# Reading an acidic patch: an antibody against immunity protein 51

Let us begin with one arginine. It sits on a helix of the target, immunity protein 51 from Actinomycetes, and it is the only positively charged side chain in the patch we will be looking at. Around it are glutamates and aspartates, with a few aromatic and small polar residues between them. Any binder that settles here has to answer both kinds of charge.

The binder was an antibody Fv, with a heavy chain (HC) and a light chain (LC). Residues are numbered sequentially along each chain.

Target, immunity protein 51: MDGVEVAEIAPGEYSLSLAAGTTDVDDVISELGHEPNGYFWEGIVELLVRSEAPTLEGRFSSDPEAGAFYATSTDRNALDDLAVLLHAVAADGHRLRRLVKFAEANGFEFDD

Starting design, HC and LC: VH: EVQLVESGGGLIQPGGSLRLSCAASGFLLQFARMSWVRQAPGKGLEWVSVIKVLGQTYYADSVKGRFTISRDNSKNTLYLQMSSLRAEDTAVYYCARGRRARFEYWGQGTMVTVSS VL: DIQMTQSPFTLSASVGDRVTITCRASQSNSEYFNWYQQKPGKAPKLLIYAVDNLHSGVPSRFSGSESGTDFTLTISSLQPEDFATYYCQQEHRHRFTFGQGTKVEIK

Backbone model:
Amino acid sequence: MDGVEVAEIAPGEYSLSLAAGTTDVDDVISELGHEPNGYFWEGIVELLVRSEAPTLEGRFSSDPEAGAFYATSTDRNALDDLAVLLHAVAADGHRLRRLVKFAEANGFEFDD
Amino acid sequence: EVQLVESGGGLIQPGGSLRLSCAASGFLLQFARMSWVRQAPGKGLEWVSVIKVLGQTYYADSVKGRFTISRDNSKNTLYLQMSSLRAEDTAVYYCARGRRARFEYWGQGTMVTVSS
Amino acid sequence: DIQMTQSPFTLSASVGDRVTITCRASQSNSEYFNWYQQKPGKAPKLLIYAVDNLHSGVPSRFSGSESGTDFTLTISSLQPEDFATYYCQQEHRHRFTFGQGTKVEIK
């Protein structure tokens, strides 16, 4: 696993986590002028949901930190679907670059 | 050029309802974190509410349960629905765009007066 | 919730004076602390972000610093355009808090 995990944290409650600094694309993030922290990954999640997975909108909550991104939900399937998208981005520097380019073209600003 | 223009303020009696609008131009509202911030006459700034890119909303305790922030991306417009209005809600209401920790762009505000 | 106590409430000063405004936060754990300037009848303007970074176009006479839970805005040599009200602000867990404001008046 490249740092993206989904776990049951209480009966019927699930958490997706991604620890900052644990992905194959960290050096690409830095090259693009961003910090590979939980706030950057929240931005990536927002872009993915808006541009590629609109059916995930409203199905989870996020609460990023400097050291990790977190999302929580009672809907395990929503977090599993999000994890698939995040795994793909976290392993693919070209896809990451395209998302950051999309952000710039649309006036999106990362909180990192 | 980023512009934010508030409207919908006015005089309302206590217990009444009012909806404020903020027309955005120069950017797509659907990709921005947007807030309402108010200022009572002669007083300081008070944050009211935020809506994040994916629709999560947060409210100041003073308005929670009475105010609802929303947006219509097709009209590039932010809203604040205010209900159960009180005299202490009297203020200029600003909409603001910015990063989660700071507000870089502000409208010029719209005045709401709650008075019997 | 983080509480912010800004002081002084009003400050009288002359052009050329060094001006210092302080905000005390109830928690020592603030990552994002900002200062705003507001002139009468106008919306606030961002002045300093992340404690000590000047926003674009802000003159270098403005500076910010922190010590523990105390945050300070300094104007090294007050200019006529600096007579305004100043607000500190920070964010914690998606909620934003402003200080009460400091009005800098001409002496």
């Amino acid at each position: 696993m490249d740092g993206v995990e989904v776990a049951e944290i209480a009966p019927g409650e699930y958490s997706l986590s991604l620890a900052a600094g644990t992905t194959d694309v960290d050096d690409v993030i830095s090259e693009l002028g961003h910090e590979p922290n939980g706030y950057f990954w929240e931005g990536i999640v927002e872009l993915l949901v808006r541009s590629e997975a609109p059916t995930l909108e409203g199905r989870f909550s996020s609460d990023p930190e400097a050291g990790a991104f977190y999302a929580t939900s009672t809907d395990r399937n929503a977090l599993d679907d999000l994890a698939v998208l995040l795994h793909a981005v976290a392993a693919d520097g070209h896809r990451l670059r395209r998302l950051v380019k999309f952000a710039e073209a649309n006036g999106f600003e990362f909180d990192d | 050029e980023v512009q934010l223009v508030e409207s919908g303020g006015g005089l309302i009696q206590p217990g009444g309802s009012l909806r404020l609008s903020c027309a955005a131009s120069g950017f797509l509202l659907q990709f921005a974190r947007m807030s309402w911030v108010r200022q009572a006459p002669g007083k300081g700034l008070e944050w009211v509410s935020v809506i994040k890119v994916l629709g999560q909303t947060y409210y100041a305790d003073s308005v929670k349960g009475r105010f609802t922030i929303s947006r219509d991306n097709s009209k590039n417009t932010l809203y604040l629905q205010m209900s159960s209005l009180r005299a202490e809600d009297t203020a200029v209401y600003y909409c603001a765009r910015g990063r989660r920790a700071r507000f870089e762009y502000w409208g010029q505000g719209t005045m709401v007066t709650v008075s019997s | 919730d983080i509480q912010m106590t800004q002081s002084p409430f009003t400050l009288s000063a002359s052009v050329g004076d060094r001006v210092t405004i302080t905000c005390r936060a109830s928690q020592s754990n603030s990552e994002y602390f900002n200062w705003y300037q507001q002139k009468p009848g106008k919306a606030p303007k961002l002045l300093i972000y992340a404690v000590d970074n000047l926003h674009s176009g802000v003159p270098s006479r403005f500076s910010g610093s922190e010590s523990g839970t105390d945050f300070t805005l300094t104007i090294s040599s007050l200019q006529p355009e600096d007579f305004a009200t100043y607000y500190c602000q920070q964010e914690h867990r998606h909620r934003f808090t402003f200080g009460q404001g400091t009005k800098v008046e001409i002496k």

The arginine is the target's Arg50. In the starting model, HC Phe31 packed against it and the backbone of HC Val53 hydrogen-bonded to it. Positive residues of the heavy chain faced the surrounding acids: HC Lys52 met Glu42, HC Arg33 met Glu46 and Asp111, and HC Arg97 and HC Arg99 met Glu109.

Structures and verdicts alike were computed; nobody measured an affinity. Whether any of these designs really binds is unknown.

## The helix face

The first step was HC p.Arg33Lys + HC p.Leu54Tyr + HC p.Glu104Pro. Arg33 made salt bridges with the target's Glu46 and Asp111. Leu54 packed on Glu46 and Val49 of the helix, and Glu104 sat near Glu109, like charge facing like. Compared with the best design so far, the trio was predicted to produce much looser binding, so the starting design stayed in place. The model gave no trustworthy placement, so no new contacts can be read. Tyrosine's extra bulk at 54 may have contributed, but the three changes cannot be separated.

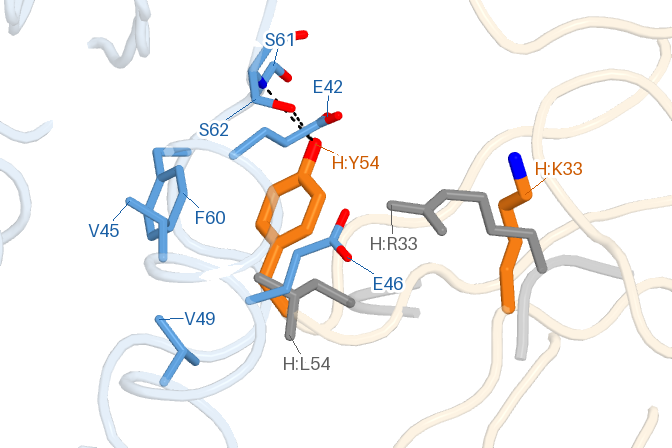
Close-up of HC p.Leu54Tyr and HC p.Arg33Lys, old side chains in gray and new ones in orange, with target residues including Glu42, Glu46 and Val49 in blue. Only one of the repeated predictions is pictured each time, with dashes for its possible hydrogen bonds; the description keeps to bonds found in a majority of the models.

The next step was a single substitution, HC p.Leu54Trp, at that same leucine against Glu46 and Val49. Model output: severely impaired binding to the target. The best design so far was unchanged. Again the modelled complex was too uncertain to interpret, but here only one residue had changed. The likely reason is size: tryptophan is much larger than leucine.

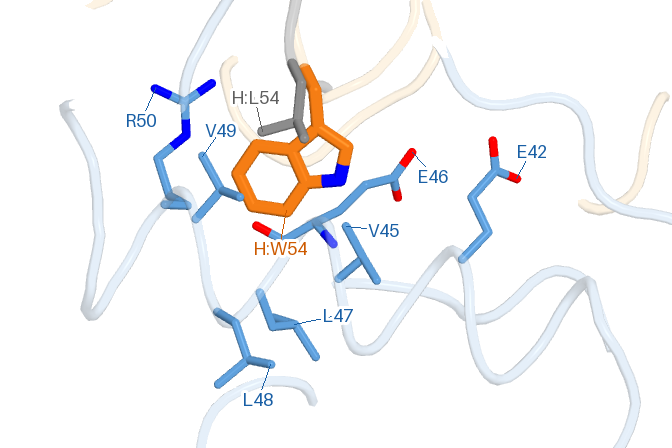
Close-up of HC p.Leu54Trp, laid onto the earlier design's pose, near target residues Glu46, Val49 and Arg50.

## The acidic loop and the serine strand

We then moved to the third heavy-chain loop with HC p.Arg99Tyr + HC p.Arg100Gln. Arg99 held a salt bridge with the target's Glu109. Arg100 packed on Tyr39 and Asp111, and its backbone hydrogen-bonded to Asp111. On the target, this pair was a probable impairment, and a large one; it was not carried forward. No dependable arrangement emerged for the new residues. Losing the positive charge at 99, opposite an acid, is a reasonable suspect, though the pair was tested only together.

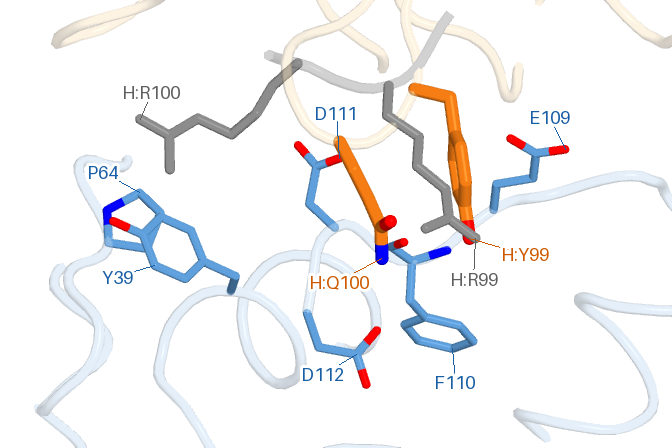
Close-up of HC p.Arg100Gln and HC p.Arg99Tyr, laid onto the earlier design's pose, near target residues Tyr39, Glu109 and Asp111.

Next came HC p.Gln56Glu, alone, in the second heavy-chain loop. Gln56 had only grazed the target's Phe60, Ser61 and Ser62. The substitution was expected to leave the binder's hold on the target tighter than before, and it became the best design so far. Glu56 now hydrogen-bonded to Ser61 and packed on it, while neighboring HC Lys52 gained hydrogen bonds to Ser62. HC Arg100 lost its packing on Tyr39. The gain probably came from giving the polar serines a charged group able to hydrogen-bond.

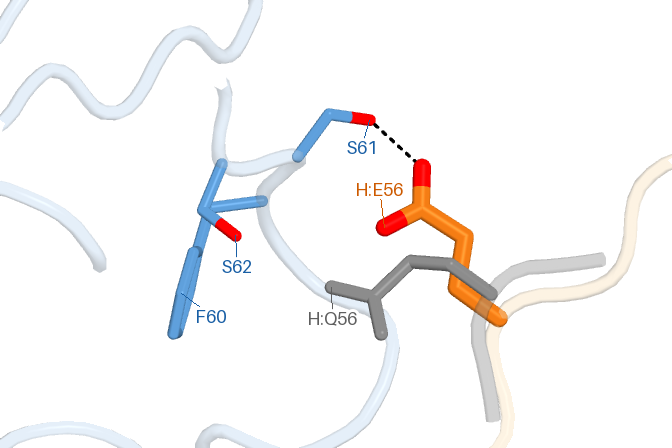
Close-up of HC p.Gln56Glu near target residues Phe60, Ser61 and Ser62.

## Around the first and third heavy-chain loops

The following step was HC p.Leu28Glu + HC p.Phe31Tyr + HC p.Arg100Lys. Leu28 packed on the target's Asn106; Phe31 on Phe102, Asn106 and Phe108; Arg100 on Asp111. With the best design so far as the point of comparison, the predicted binding outcome was a wash, and the trio was set aside. Glu28 had no lasting contact. Tyr31 kept Asn106 and Phe108 but not Phe102, and Lys100 added a side-chain hydrogen bond to the backbone of Asp112. Keeping a ring at 31 and a positive charge at 100 may explain why so little changed.

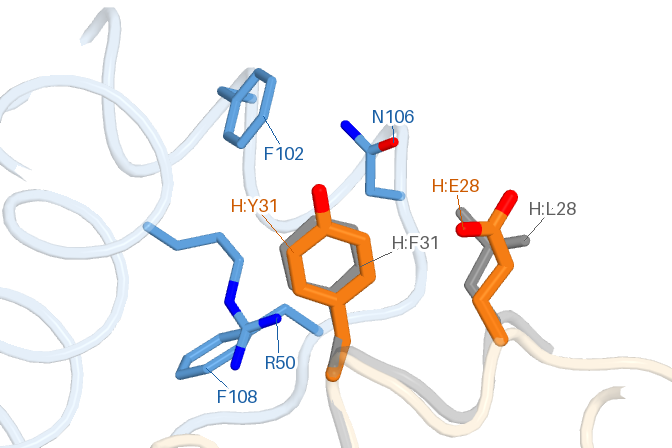
Close-up of HC p.Phe31Tyr and HC p.Leu28Glu near target residues Phe102, Asn106 and Phe108.

Then came HC p.Gln30Trp + HC p.Arg33Leu + HC p.Arg99Trp. In the current model all three old residues touched the target only lightly: Gln30 at Arg50, Arg33 at Asp111, and Arg99 at Phe110 and Asp111. Compared with the best design so far, this combination was predicted to produce far looser binding, and it was dropped. The new side chains could not be placed with any assurance. Two positive charges had gone from an acidic neighborhood, which is the likeliest common thread.

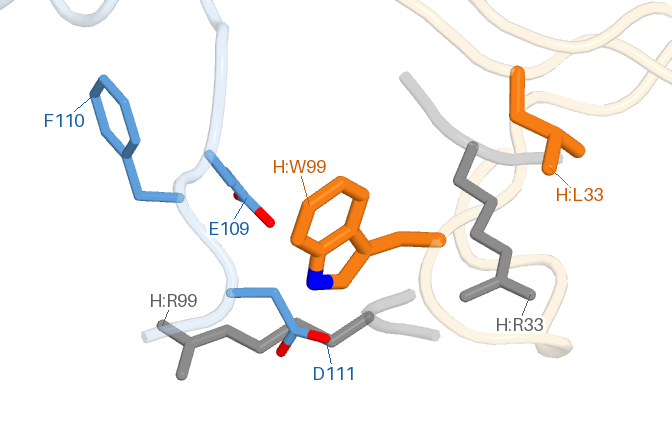
Close-up of HC p.Arg99Trp and HC p.Arg33Leu near target residues Glu109, Phe110 and Asp111.

HC p.Arg97Tyr + HC p.Arg99Tyr followed. Arg97 made a salt bridge with the target's Glu109, and Arg99 lay lightly against Phe110 and Asp111. Model output: strongly impaired binding to the target, with the best design so far retained. This time the contacts were readable. Tyr97 merely brushed Gly107, while Tyr99 packed on Glu109 and hydrogen-bonded to the backbone of Gly107. HC Arg33 and LC Arg93 even gained salt bridges, to Glu46 and Asp63. Those apparently did not make up for the lost charge pairing at Glu109.

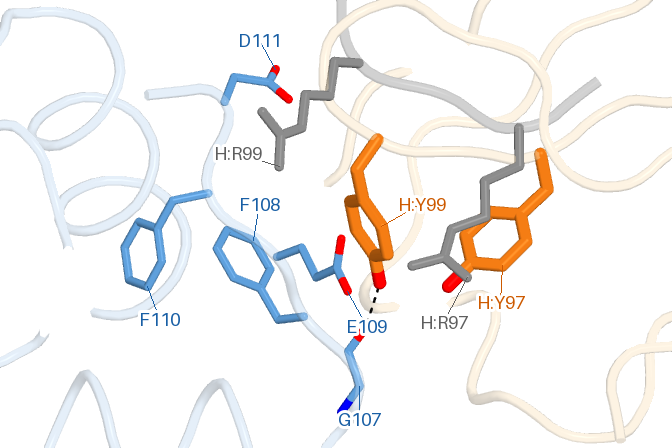
Close-up of HC p.Arg99Tyr and HC p.Arg97Tyr near target residues Gly107, Glu109 and Asp111.

The next step was HC p.Val53Asn + HC p.Arg99Gln + HC p.Arg100Ile. Val53 packed on the target's Glu46 and Phe108, with its backbone bonded to Arg50. Arg99 still made slight contact with Phe110 and Asp111, and Arg100 packed on Asp111. On the target, this was a probable impairment, again large, and nothing was carried forward. The resulting geometry was unreliable. Polar asparagine replacing greasy valine, and the lost charge at 99, are both plausible causes; the step cannot choose between them.

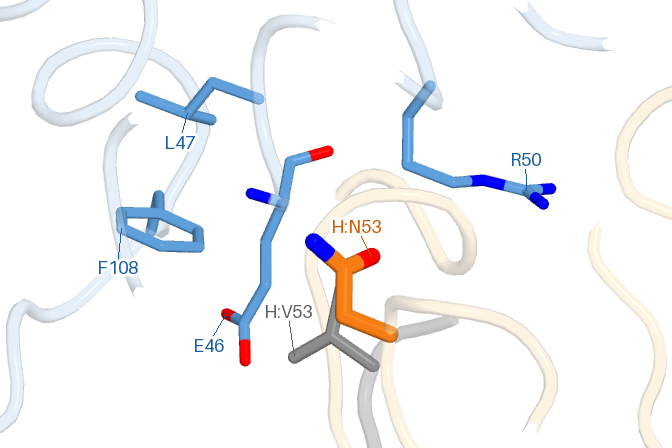
Close-up of HC p.Val53Asn near target residues Glu46, Arg50 and Phe108.

HC p.Leu28Asn + HC p.Arg99Lys + LC p.His94Asn came next. Leu28 packed on the target's Asn106, Arg99 skimmed Phe110 and Asp111, and LC His94 skimmed Ser62 and Asp63. The trio was expected to leave the binder's hold tighter, and it became the best design so far. Yet all three new residues touched the target only lightly: Asn28 at Asn106, Lys99 at Glu109, Phe110 and Asp111, and LC Asn94 at Ser62. Lysine did preserve the positive charge at 99, but the contacts do not explain the gain.

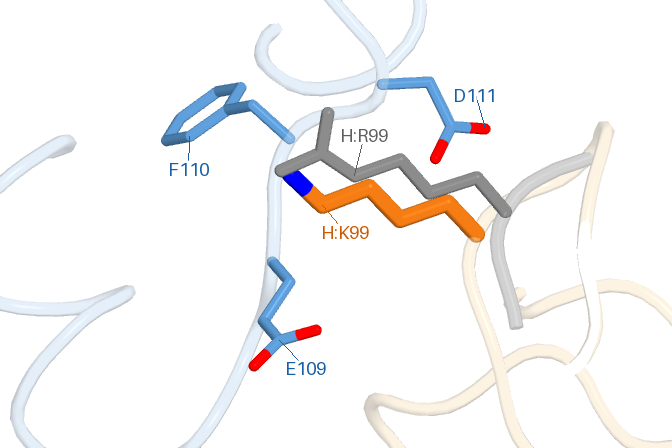
Close-up of HC p.Arg99Lys near target residues Glu109, Phe110 and Asp111.

## The helix, the tyrosine and the lone arginine

Back at the helix, the step was HC p.Leu54Ile + HC p.Arg100Tyr. Leu54 packed on the target's Glu46, Val49 and Glu57. Arg100 now packed on Tyr39, Pro64 and Asp111, with a salt bridge to Glu42. Against the best design so far, the predicted binding outcome was a heavy loss, and that design stayed. Ile54 still packed on Glu46 and Val49, and Tyr100 packed on Phe110 and Asp111. Isoleucine's different branching may matter at 54, but these contacts do not settle the cause.

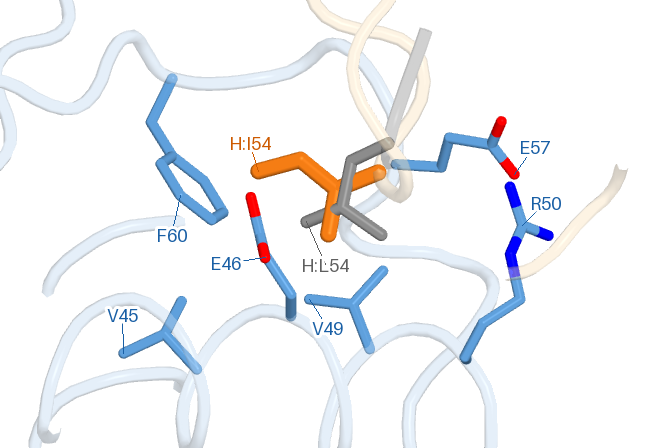
Close-up of HC p.Leu54Ile near target residues Glu46, Val49, Glu57 and Phe60.

HC p.Leu54Arg + HC p.Arg97Tyr + HC p.Glu104Lys was tried next. Leu54 had the same helix packing, Arg97 paired with the target's Glu109 and hydrogen-bonded to the backbone of Gly107, and Glu104 faced Glu109 with like charge. Compared with the best design so far, the trio was predicted to produce much looser binding; it was discarded. There was no credible pose to inspect. Losing the Arg97 pairing is a likely contributor, and Lys104, although opposite in charge to Glu109, did not rescue the set.

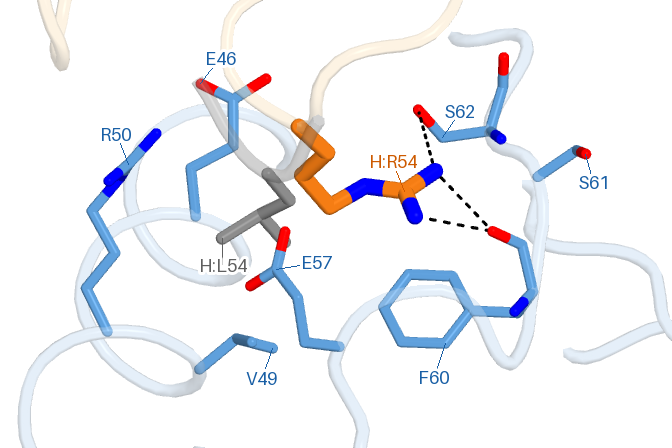
Close-up of HC p.Leu54Arg near target residues Glu46, Val49, Glu57 and Phe60.

Then HC p.Gln30Glu + HC p.Arg100Gln + LC p.Tyr32Ser. The backbone of Gln30 hydrogen-bonded to the target's Arg50. Arg100 had its packing and its salt bridge with Glu42, and LC Tyr32 packed on and hydrogen-bonded to Tyr39. Model output: improved binding to the target, making this the best design so far. Glu30 kept the backbone bond and added a salt bridge with Arg50. Gln100 lost the Glu42 pairing but hydrogen-bonded through its side chain to the backbone of Asp111 and Asp112. LC Ser32 touched nothing steadily. An acid meeting the lone arginine is the plainest likely reason, though the credit is shared.

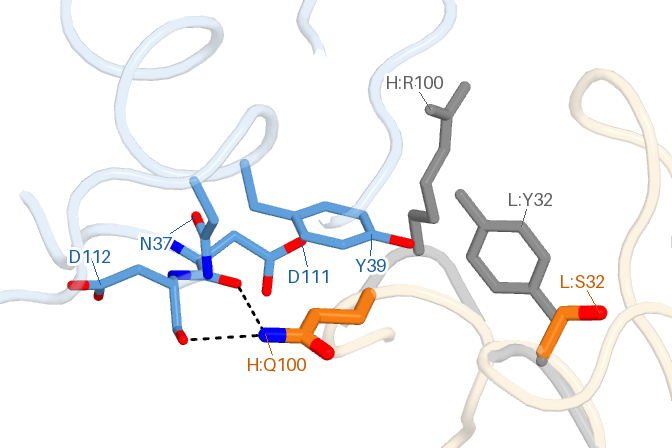
Close-up of HC p.Arg100Gln and LC p.Tyr32Ser, the old binder laid onto the new pose, near target residues Asn37, Tyr39, Asp111 and Asp112.

HC p.Asn28Phe + HC p.Leu54Phe + LC p.Arg93Lys came after it. Asn28 now hydrogen-bonded to the backbone of the target's Asn106, Leu54 packed on Glu46, Val49 and Arg50, and LC Arg93 grazed Asp63. On the target, this was a probable large impairment, and the previous best stood. Phe28 packed on Gly107, LC Lys93 still grazed Asp63, and Phe54 kept only Val49. The larger ring probably fitted the leucine's place poorly.

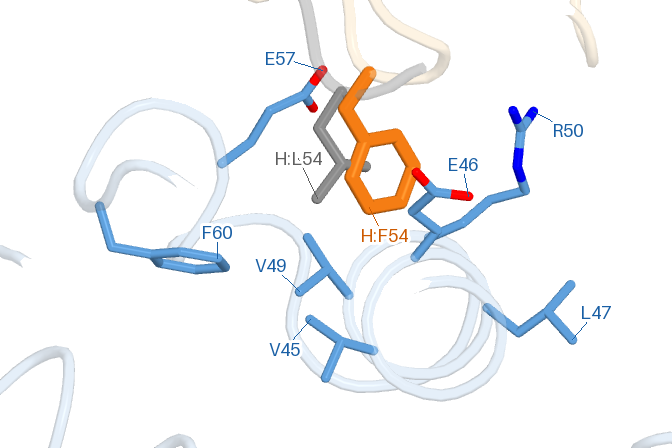
Close-up of HC p.Leu54Phe near target residues Glu46, Val49, Arg50 and Phe60.

## The loop edges and the light chain

The next step was HC p.Asn28Asp + HC p.Val53Ile + HC p.Gln100Arg. Asn28 had its bond at the target's Asn106, Val53 packed on Glu46, and Gln100 packed on Tyr39 and Asp111 while bonding to the backbone of Asp111 and Asp112. The trio was expected to leave the binder's hold looser, plainly but not drastically, and was not kept. Asp28 only grazed Asn106. Ile53 added packing on Phe108, and Arg100 preserved glutamine's contacts. The contacts do not account for the drop.

HC p.Gln100Arg returned, now with LC p.Glu31Asp. Gln100 had the contacts just described; LC Glu31 packed on the target's Glu65 and Ala66, with like charge near Glu65. The predicted binding outcome, against the best design so far, was a wash, so that design remained. Arg100 kept its packing and backbone bond but lost the side-chain hydrogen bonds. LC Asp31 made faint contact with Tyr39 and Ala66. Small gains and losses may simply have canceled.

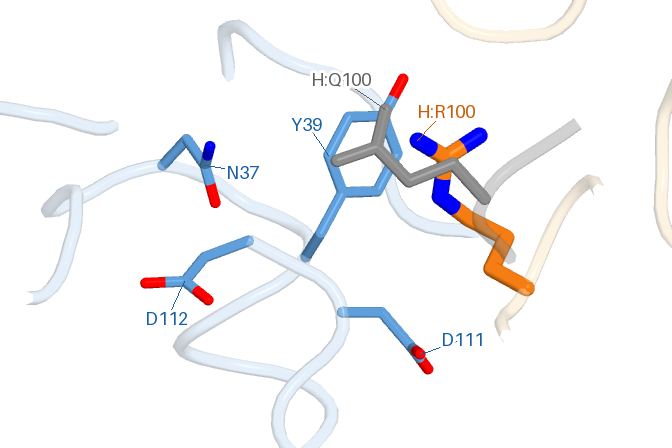
Close-up of HC p.Gln100Arg near target residues Asn37, Tyr39, Asp111 and Asp112.

Then HC p.Gly55Asn + LC p.Glu31Asp. Gly55 had no steady contact with the target, and LC Glu31 sat as before by Glu65 and Ala66. Compared with the best design so far, the pair was predicted to produce tighter binding, and it took over that place. Asn55 hydrogen-bonded to Glu57, and LC Asp31 packed on Ala66, no longer crowding Glu65. Asn28 lost its bond to Asn106. The new polar contact at 55 is a likely source of the gain, but it was never tested alone.

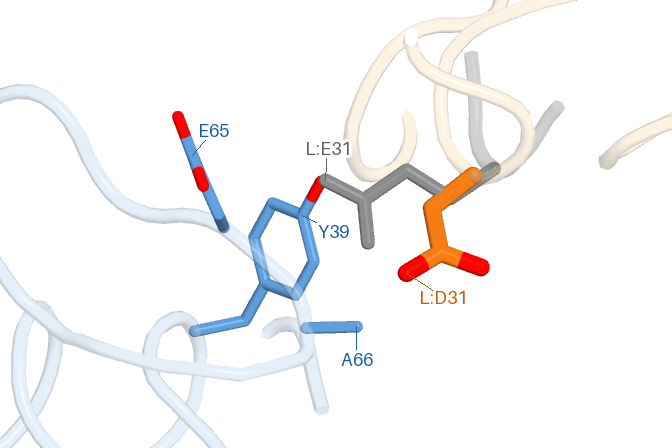
Close-up of LC p.Glu31Asp near target residues Tyr39, Glu65 and Ala66.

## The glutamate pairing and the leucine's seat

HC p.Arg97Leu + HC p.Lys99Ala was next. Arg97 held its salt bridge with the target's Glu109, and Lys99 lay lightly by Phe110 and Asp111. Model output: badly impaired binding to the target, and no change to the best design so far. The pose could not be trusted. Removing two positive charges beside acids is the probable reason.

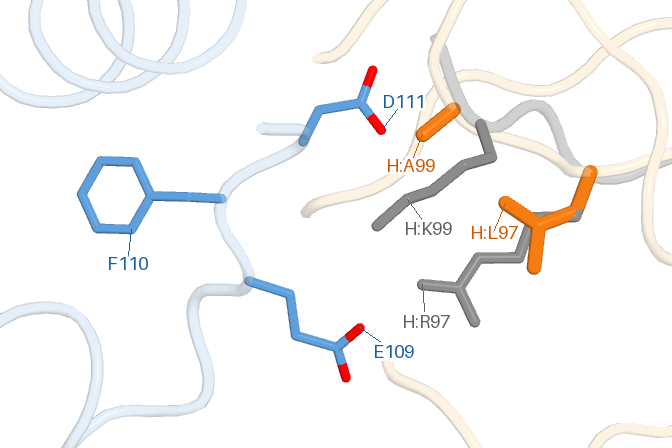
Close-up of HC p.Lys99Ala and HC p.Arg97Leu, laid onto the earlier design's pose, near target residues Glu109, Phe110 and Asp111.

The step after that was HC p.Leu54Thr + LC p.Arg93Glu. Leu54 packed on the target's Glu46, Val49 and Arg50, and LC Arg93 grazed Asp63. On the target, this pair was a probable impairment, once more large, and it was not adopted. Thr54 made only glancing contacts, LC Glu93 faced Asp63 with like charge, and HC Arg33 lost its salt bridge with Asp111. Smaller, more polar threonine likely gave up useful packing, while the light-chain charge clash may have added to the damage.

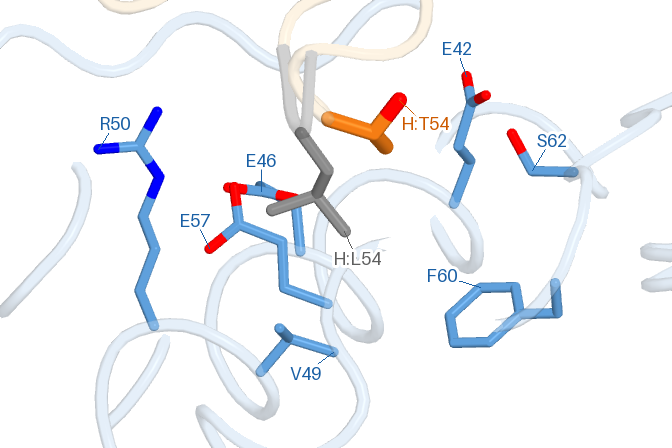
Close-up of HC p.Leu54Thr near target residues Glu46, Val49, Arg50 and Glu57.

That was the end of the series. The overall best was the design carrying HC p.Gly55Asn + LC p.Glu31Asp on top of the earlier accepted substitutions, and it was predicted to bind far better than the starting design.

Final design, HC and LC: VH: EVQLVESGGGLIQPGGSLRLSCAASGFNLEFARMSWVRQAPGKGLEWVSVIKVLNETYYADSVKGRFTISRDNSKNTLYLQMSSLRAEDTAVYYCARGKQARFEYWGQGTMVTVSS VL: DIQMTQSPFTLSASVGDRVTITCRASQSNSDSFNWYQQKPGKAPKLLIYAVDNLHSGVPSRFSGSESGTDFTLTISSLQPEDFATYYCQQEHRNRFTFGQGTKVEIK

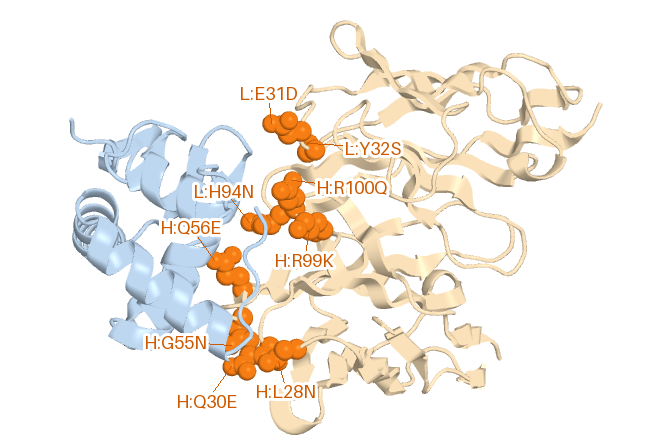
The whole final complex, with the target in pale blue, the binder in pale orange, and the side chains that differ from the start as orange spheres.

## What this patch wants from a binder

The predictions favor a heavy chain that matches charge with charge. HC Arg97 should stay positive opposite the target's Glu109: every set that replaced it, with tyrosine or leucine, fell far behind. Position 99 tells a similar story, since lysine appeared in a successful set while tyrosine, tryptophan, glutamine and alanine appeared only in failing ones. HC Arg33, between Glu46 and Asp111, is best left alone, although its replacements were always tested in company. HC Lys52, paired with Glu42, was never varied.

For the lone Arg50, an acid at HC 30 is favored. Along the serine strand, HC Glu56 has the clearest support, because it was tested alone. HC Asn55, reaching Glu57, is promising but shares its credit.

HC 54 wants leucine. Tryptophan failed there by itself, and tyrosine, phenylalanine, isoleucine, arginine and threonine all failed in combinations. HC Val53 is also safest unchanged, with less certainty. HC 100 is more forgiving: glutamine, arginine and lysine all appeared in sets that held level or gained, whereas isoleucine and tyrosine did not.

The light chain seems to play a lighter part, and its small substitutions at 31, 32 and 94 were tolerated within successful sets. What to avoid, then, is bulk in the leucine's seat, neutral side chains where Glu109 expects a positive one, and new negative charge beside Asp63.